The binder covers a largely helical patch on an NAD(P)-binding domain-containing protein from flowering plants (Mesangiospermae), where hydrophobic side chains lie beside loops bearing lysine and arginine.

The target: MLLFHGNLDQFYKADRGAHNYYLEKGIVDGRPDHILNLIHYEDAASLSVAIMKKKFRGQIYLGCDDHPLSRQEMMDLVNKSGKFSKKFDKFTGTDGPLGKRLSNTRTRQEVGWEPKYPSFARFLESRI

The starting binder, a nanobody: EVQLVESGGGLVQAGGSLRLSCVASGIISSDHIMAWYRQPPGNERDWVATIFADLLYYADSVKGRFTVSRDNAKNTLYLQMNSLEPEDTATYYCWDFMKVIWGQGTLVTVSS

Computed backbone of the complex, before any changes:
């Protein structure tokens, strides 16, 4: 069984995901240190197929990349990348859940799967 | 609370076609990873097909014969099954990876 932590905001690609939503807003009332456990759309799909082909039963695997990061870290990477026409301004919130840093170590080892994009930073660097 | 309801199963002769539907009681957006599985009589559930956004994947045993699709406006997942063989006889289930739920299944029987 595959579990994607969080709602639909953990999935991303260049023009879709939490980073795109924050970029469109520019200023967001949310705490900057909230931890995100992201995964690229392609990696979520490949992981799902890998689990289904192996007929795993009664097991729960976390579907995330190698590198949890805060909202602030994500948007700093976006602004530094030069890949977006807009720049993110700031987070203004001080309350709300901090989140948790999750590990995909068990998923990688037991499924025999590696993400193509092990981190959001690597995704931004690896443009094709 | 999300429920999945499969339908469209029945008895069909080999070489025939059926279209299965899976209707969700809640929203199944293109960001949901959805799949079809099947369970032949007396056997384990086998993966059939997966759809995630525009990404489509098929088990080798059904490639070229089965097509998975979705209609987000109707919250419905489809499985078009062509060139059916007796080995395709099974109860077919849909699965939503985001909600971690199964449907009740729909029986497909393919006769010689």
């Amino acid at each position: 069984m595959l579990l994607f932590h969080g709602n639909l905001d953990q999935f991303y690609k260049a023009d879709r995901g939490a980073h795109n939503y924050y970029l469109e807003k520019g200023i967001v009332d949310g705490r900057p240190d909230h931890i995100l456990n992201l995964i690229h759309y392609e990696d979520a799909a490949s992981l799902s197929v890998a689990i289904m082909k192996k007929k795993f039963r009664g097991q729960i695997y976390l579907g995330c990349d190698d590198h949890p990061l805060s909202r602030q870290e994500m948007m700093d990477l976006v602004n530094k990348s030069g890949k977006f026409s807009k720049k993110f301004d700031k987070f203004t919130g001080t309350d709300g859940p901090l989140g948790k840093r999750l590990s995909n170590t068990r998923t990688r080892q037991e499924v025999g799967w590696e993400p193509k994009y092990p981190s959001f930073a690597r995704f931004l660097e690896s443009r094709i | 609370e999300v429920q999945l309801v499969e339908s469209g199963g029945g008895l069909v002769q080999a070489g025939g076609s059926l279209r299965l539907s899976c209707v969700a009681s809640g929203i199944i957006s293109s960001d949901h990873i959805m799949a079809w599985y099947r369970q032949p009589p007396g056997n384990e559930r086998d993966w059939v097909a997966t759809i995630f956004a525009d990404l489509l994947y098929y088990a080798d045993s059904v490639k070229g014969r089965f097509t998975v699709s979705r209609d987000n406006a109707k919250n419905t997942l489809y499985l078009q099954m062509n060139s059916l063989e007796p080995e395709d006889t099974a109860t077919y289930y849909c699965w939503d990876f985001m909600k971690v739920i199964w449907g009740q299944g729909t029986l497909v029987t393919v006769s010689s």

Every structure and outcome here is computed, and none is measured. Residues are numbered sequentially along each chain, not by an antibody scheme, and CDR1 to CDR3 are the nanobody's binding loops. Each trial makes one replacement in the template, meaning the best binder so far.

Problem: Does tryptophan in place of Tyr57 outperform the template at binding?

Solution: No, it is predicted to underperform. Tyr57, in CDR2, rests on the target's helical Ala45 and Val49. The variant cannot be placed confidently, so poor accommodation of the larger ring is only a guess.

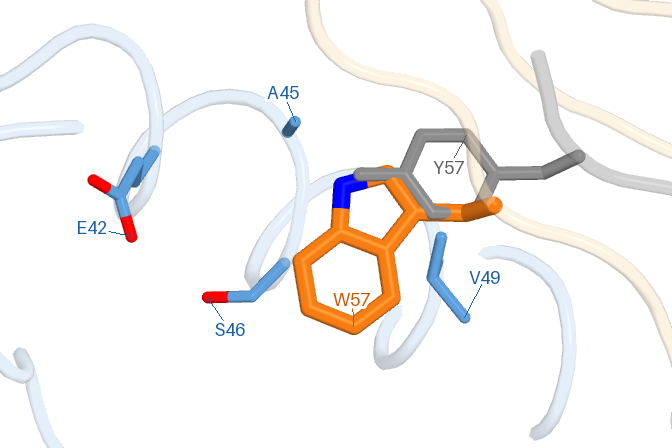
Tryptophan (orange) in place of Tyr57 (gray), with target Ala45 and Val49 (blue). In every panel, a dashed line is a polar contact in that particular model; the text counts only contacts that most of the models share.

Problem: Does glycine in place of Phe97 give tighter binding?

Solution: No, predicted binding is essentially unchanged, and the template stays. This CDR3 ring touches target Leu2 and Met52, whereas glycine makes no lasting contact. Binder Trp95 now meets Met52, which may compensate.

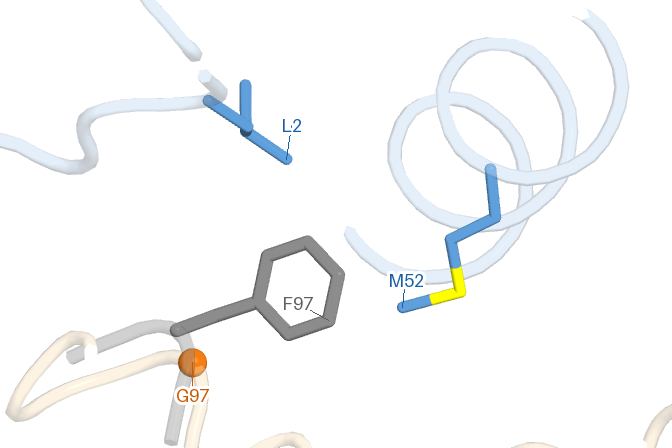
Glycine in place of Phe97, with target Leu2 and Met52.

Problem: In deciding what to keep, should we expect serine in place of Thr50 to bind worse?

Solution: Yes, it is predicted to bind worse than the template. Thr50 in CDR2 lies against target Met52. Serine lacks a methyl group that may help this packing, though the variant's placement is uncertain.

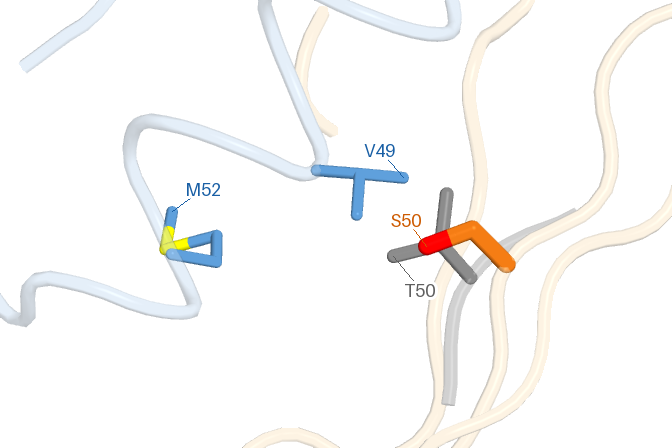
Serine in place of Thr50, with target Val49 and Met52.

Problem: Is proline in place of Val100 worth synthesizing for tighter binding?

Solution: Likely so: predicted binding improves, and this becomes the template. Both residues touch target Met1 from CDR3, so the contacts do not explain the gain. Proline may steady the loop by restricting its backbone.

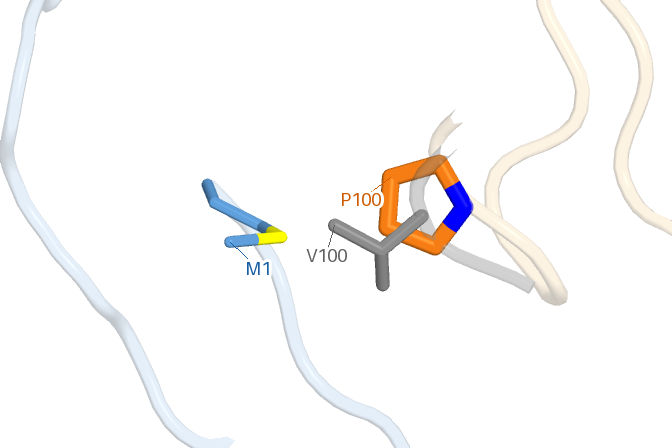
Proline in place of Val100, with target Met1.

Problem: Does proline in place of Ala53 improve or worsen binding?

Solution: It greatly worsens predicted binding. Ala53 in CDR2 sits against target Tyr41, and no reliable arrangement emerges for the variant. Proline's constrained backbone and missing amide hydrogen may distort this loop.

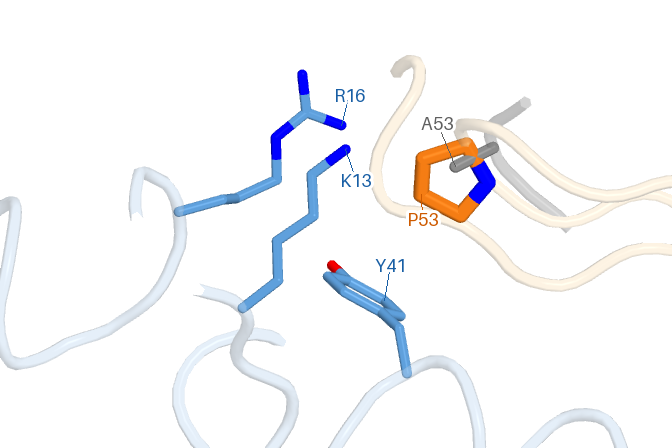
Proline in place of Ala53, with target Lys13, Arg16 and Tyr41.

Problem: My budget covers only improved binders. Does tryptophan in place of Phe52 qualify?

Solution: It doesn't; computed binding falls steeply. Phe52 in CDR2 nestles among target Phe11, Tyr41, Ala44 and Ala45. Tryptophan's double ring may be too large for that space, although there is no trustworthy structure to confirm it.

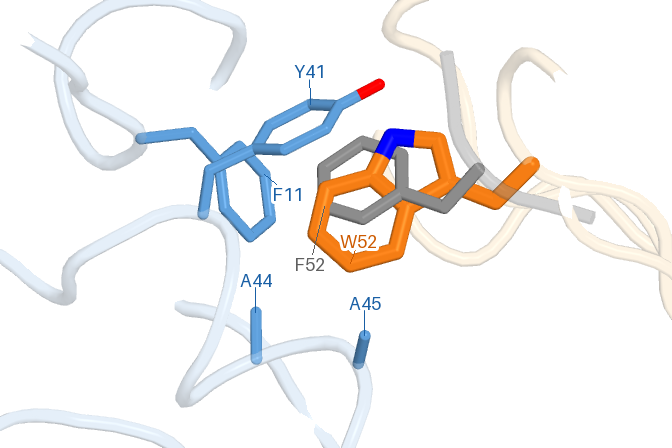
Tryptophan in place of Phe52, with target Phe11, Tyr41, Ala44 and Ala45.

Problem: Does methionine in place of Leu55 outperform the template?

Solution: No, it is predicted to underperform by far. Leu55 in CDR2 touches target Tyr41 and Glu42. Methionine keeps both and adds target Ala45, so the contacts leave the loss unexplained. Its more flexible chain may cost more to hold still.

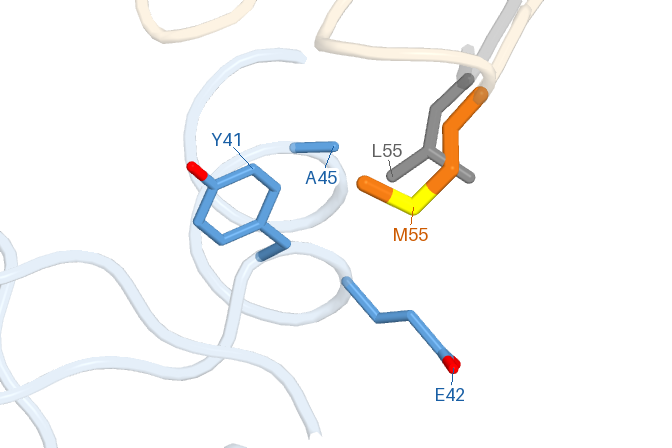
Methionine in place of Leu55, with target Tyr41, Glu42 and Ala45.

Problem: With Pro100 now in the template, does tryptophan in place of Tyr57 bind more tightly?

Solution: No; modelled binding is far weaker. Tyrosine still lies on target Ala45 and Val49, and the tryptophan variant again has no dependable placement. This stretch of helix seems to suit the smaller ring in either background.

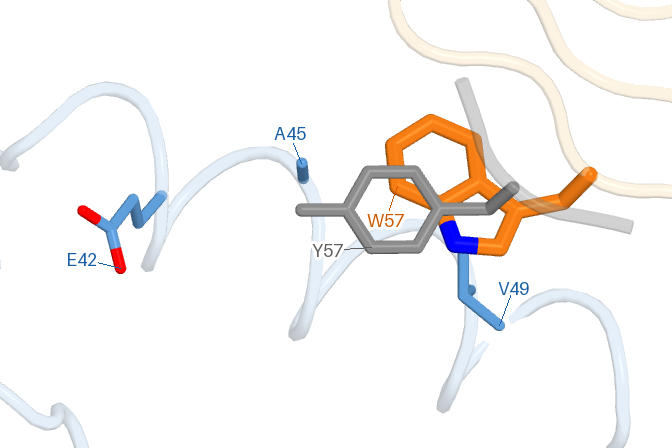
Tryptophan in place of Tyr57, with target Glu42, Ala45 and Val49.

Problem: Should we expect tyrosine in place of Ser30 to bind worse?

Solution: No, it is predicted to bind better, and it joins the template. Ser30 in CDR1 hydrogen-bonds to target Arg16. Tyrosine instead bonds to target Lys13 and lies against Arg16 and Tyr41, plausibly helping by offering both a ring and a hydroxyl. Binder Asp31 also gains contact with target Phe11 and Tyr41, binder Ile33 shifts from target Ala44 to Ser48, and binder Thr50 leaves target Val49.

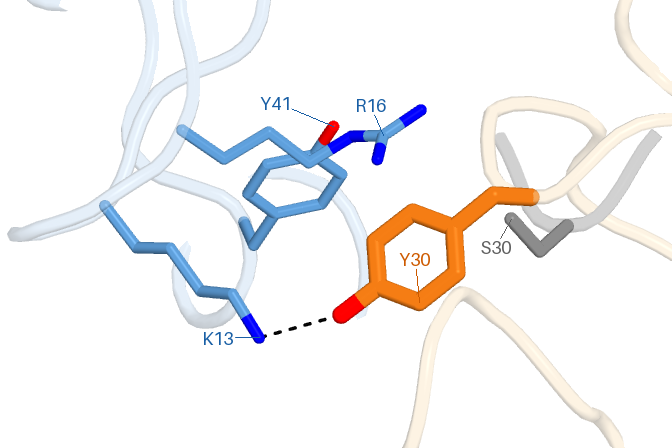
Tyrosine in place of Ser30, with target Lys13, Arg16 and Tyr41.

Problem: Is phenylalanine in place of Ala35 worth making for tighter binding?

Solution: Probably not; predicted binding looks unchanged, so alanine stays. This CDR1 position extends its reach from target Met52 to Ser48 and Val49 as well. Losses elsewhere may cancel that gain, including the salt bridge from binder Asp46 to target Lys55.

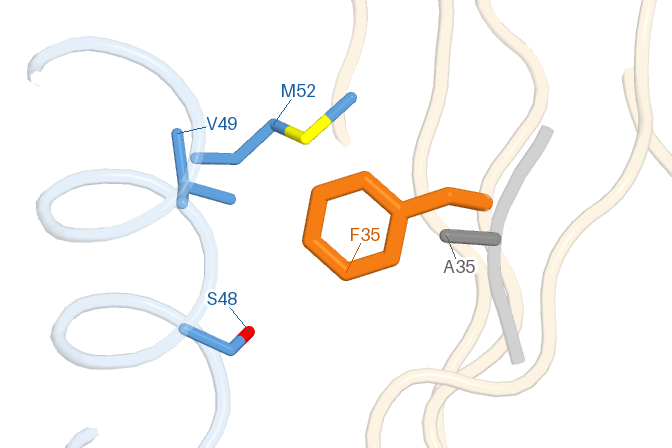
Phenylalanine in place of Ala35, with target Ser48, Val49 and Met52.

Problem: On the present template, does glycine in place of Phe97 improve or worsen binding?

Solution: Neither; it looks neutral in the prediction, and phenylalanine stays. The ring's contact with target Met52 disappears, and binder Trp95 again reaches that methionine, perhaps standing in for it.

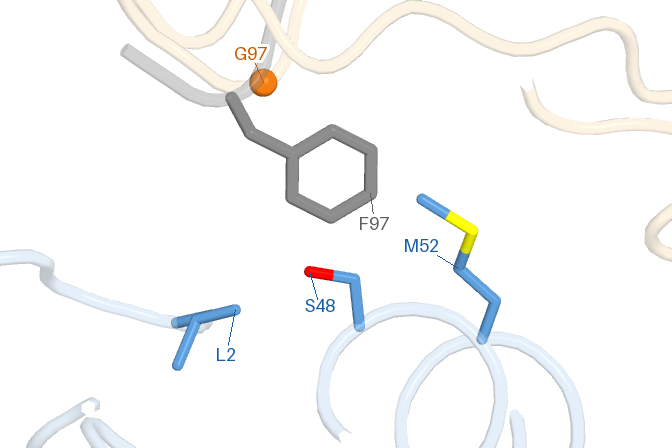
Glycine in place of Phe97, with target Leu2, Ser48 and Met52.

Problem: If only improvements are funded, does valine in place of Phe52 qualify?

Solution: It doesn't; predicted binding goes down. Valine keeps target Tyr41 and Ala45 but misses Phe11 and Ala44, probably because it is too short. Binder Ile33 picks up those two while losing target Ser48, which apparently does not make up for the ring.

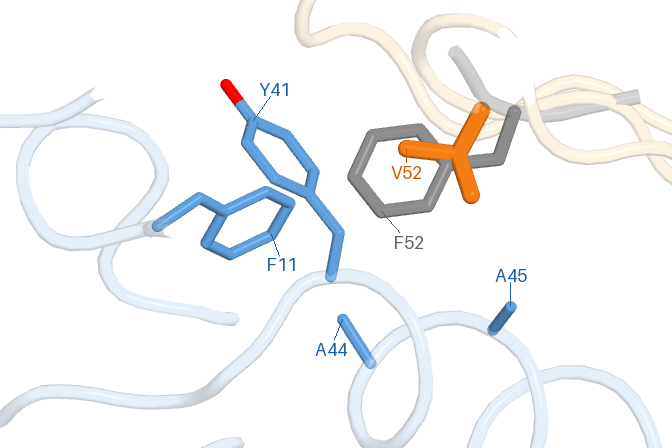
Valine in place of Phe52, with target Phe11, Tyr41, Ala44 and Ala45.

Problem: Does isoleucine in place of Phe52 outperform the template?

Solution: No, it is expected to underperform. Although longer than valine, it also reaches only target Tyr41 and Ala45. Hydrophobicity alone seems insufficient here, and a flat ring may fill the space better than a branched chain.

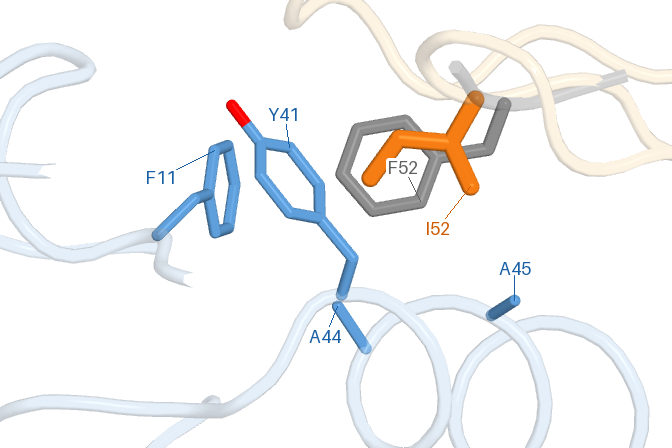
Isoleucine in place of Phe52, with target Phe11, Tyr41, Ala44 and Ala45.

Problem: Does tryptophan in place of Tyr30 grip the target more tightly?

Solution: No; predicted binding is much weaker. Tryptophan touches target Lys13, Arg16 and Tyr41, but the hydrogen bond to Lys13 is gone, as is that lysine's salt bridge with binder Asp54. Extra ring surface appears a poor trade for the lysine's polar partners.

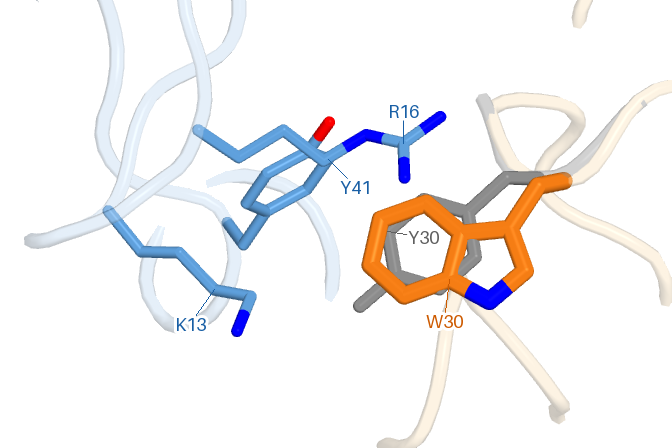
Tryptophan in place of Tyr30, with target Lys13, Arg16 and Tyr41.

Problem: Should we expect arginine in place of Phe52 to bind worse?

Solution: Yes, the prediction is far worse than for the template. The variant's position on the target is unresolved. A positive charge probably fits poorly where the ring meets target Phe11, Tyr41, Ala44 and Ala45, especially with target Arg16 nearby.

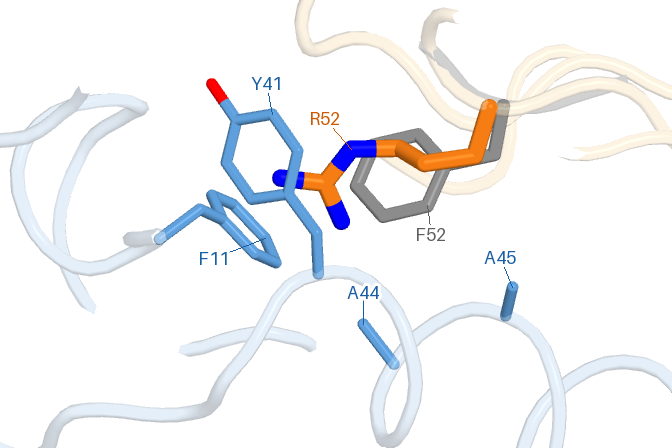
Arginine in place of Phe52, with target Phe11, Tyr41, Ala44 and Ala45.

Problem: Is glutamate in place of Ala53 worth synthesizing for tighter binding?

Solution: Yes, likely: computed binding improves, and the template takes it up. Glutamate keeps alanine's contact with target Tyr41 and adds salt bridges to target Lys13 and Arg16, while binder Asp54 gains a hydrogen bond to Tyr41. Binder Tyr30 loses its hold on those target residues, suggesting that charge pairing is worth more than the contacts it displaces.

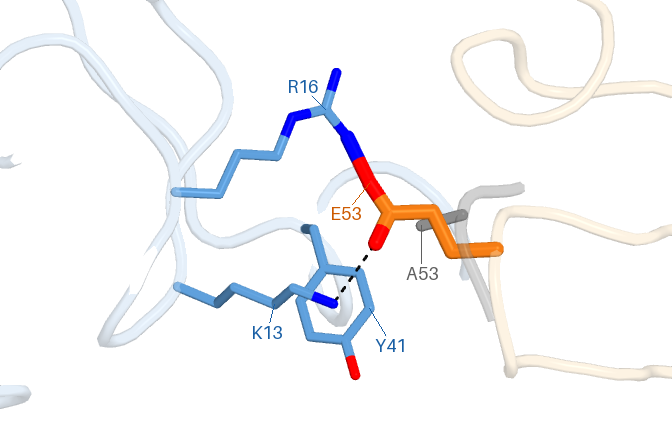
Glutamate in place of Ala53, with target Lys13, Arg16 and Tyr41.

Problem: Does methionine in place of Trp95 improve or worsen binding?

Solution: It improves predicted binding and is carried forward. Neither residue touches the target consistently from this CDR3 position, and binder Pro100 loses contact with target Met1. The contacts offer no explanation, though packing within the nanobody may play a part.

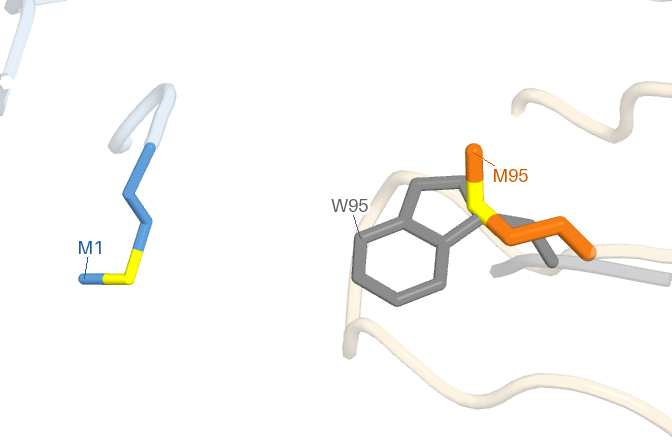
Methionine in place of Trp95, with target Met1.

Problem: On a budget reserved for improvements, does tyrosine in place of Phe52 qualify?

Solution: It doesn't; predicted binding is flat, and phenylalanine stays. Both rings meet target Phe11, Tyr41 and Ala45, and tyrosine adds a hydrogen bond to target Arg16. That gain may be offset as binder Ile33 leaves target Ala44 and binder Thr50 leaves target Met52.

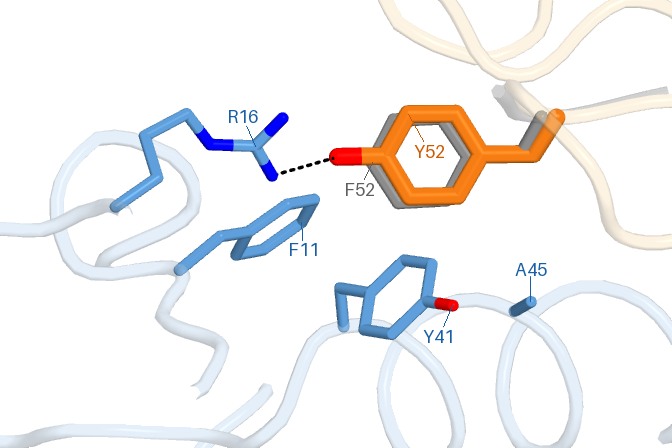
Tyrosine in place of Phe52, with target Phe11, Arg16, Tyr41 and Ala45.

The best design overall carries Tyr30, Glu53, Met95 and Pro100. It is predicted to bind far better than the start, with a confidently modelled interface.

Its sequence: EVQLVESGGGLVQAGGSLRLSCVASGIISYDHIMAWYRQPPGNERDWVATIFEDLLYYADSVKGRFTVSRDNAKNTLYLQMNSLEPEDTATYYCMDFMKPIWGQGTLVTVSS

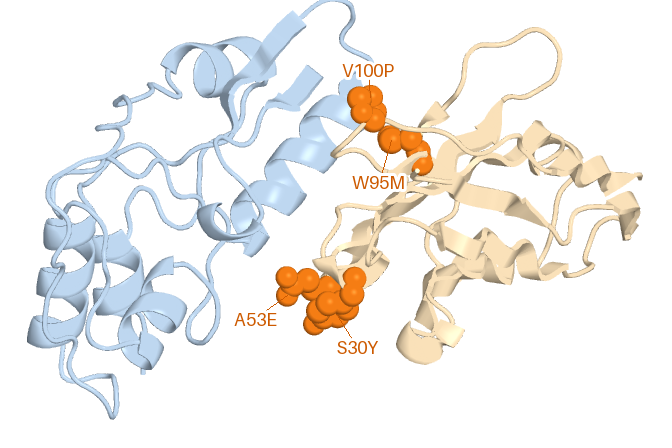
The final complex, with the target pale blue, the binder pale orange and the side chains that differ from the start as orange spheres.

Against this target, the predictions favor a binder whose CDR2 fits closely along the helix bearing target Tyr41, Ala45 and Val49. On the binder, that means a single aromatic ring at 52, either phenylalanine or tyrosine, with threonine at 50, leucine at 55 and tyrosine at 57. They also favor glutamate at 53, facing target Lys13 and Arg16. Tyrosine is preferred at binder position 30, though that comparison precedes the arrival of Glu53.

Around this core, the final model has binder Ala35, Tyr37 and Trp47 covering target Met52, and binder Asp31, Glu44 and Asp46 pairing with target Arg16, Arg57 and Lys55 respectively. Of these binder positions only 35 is tested, and it accepts a ring without benefit. In CDR3, Met95 and Pro100 are favored for reasons the contacts do not reveal, and the ring at 97 is dispensable at least while Trp95 is present.

The predictions argue against tryptophan at binder positions 30, 52 and 57, arginine or a branched aliphatic side chain at 52, proline at 53, serine at 50 and methionine at 55. They appear to reward matching shape and charge more than simply touching more of the target.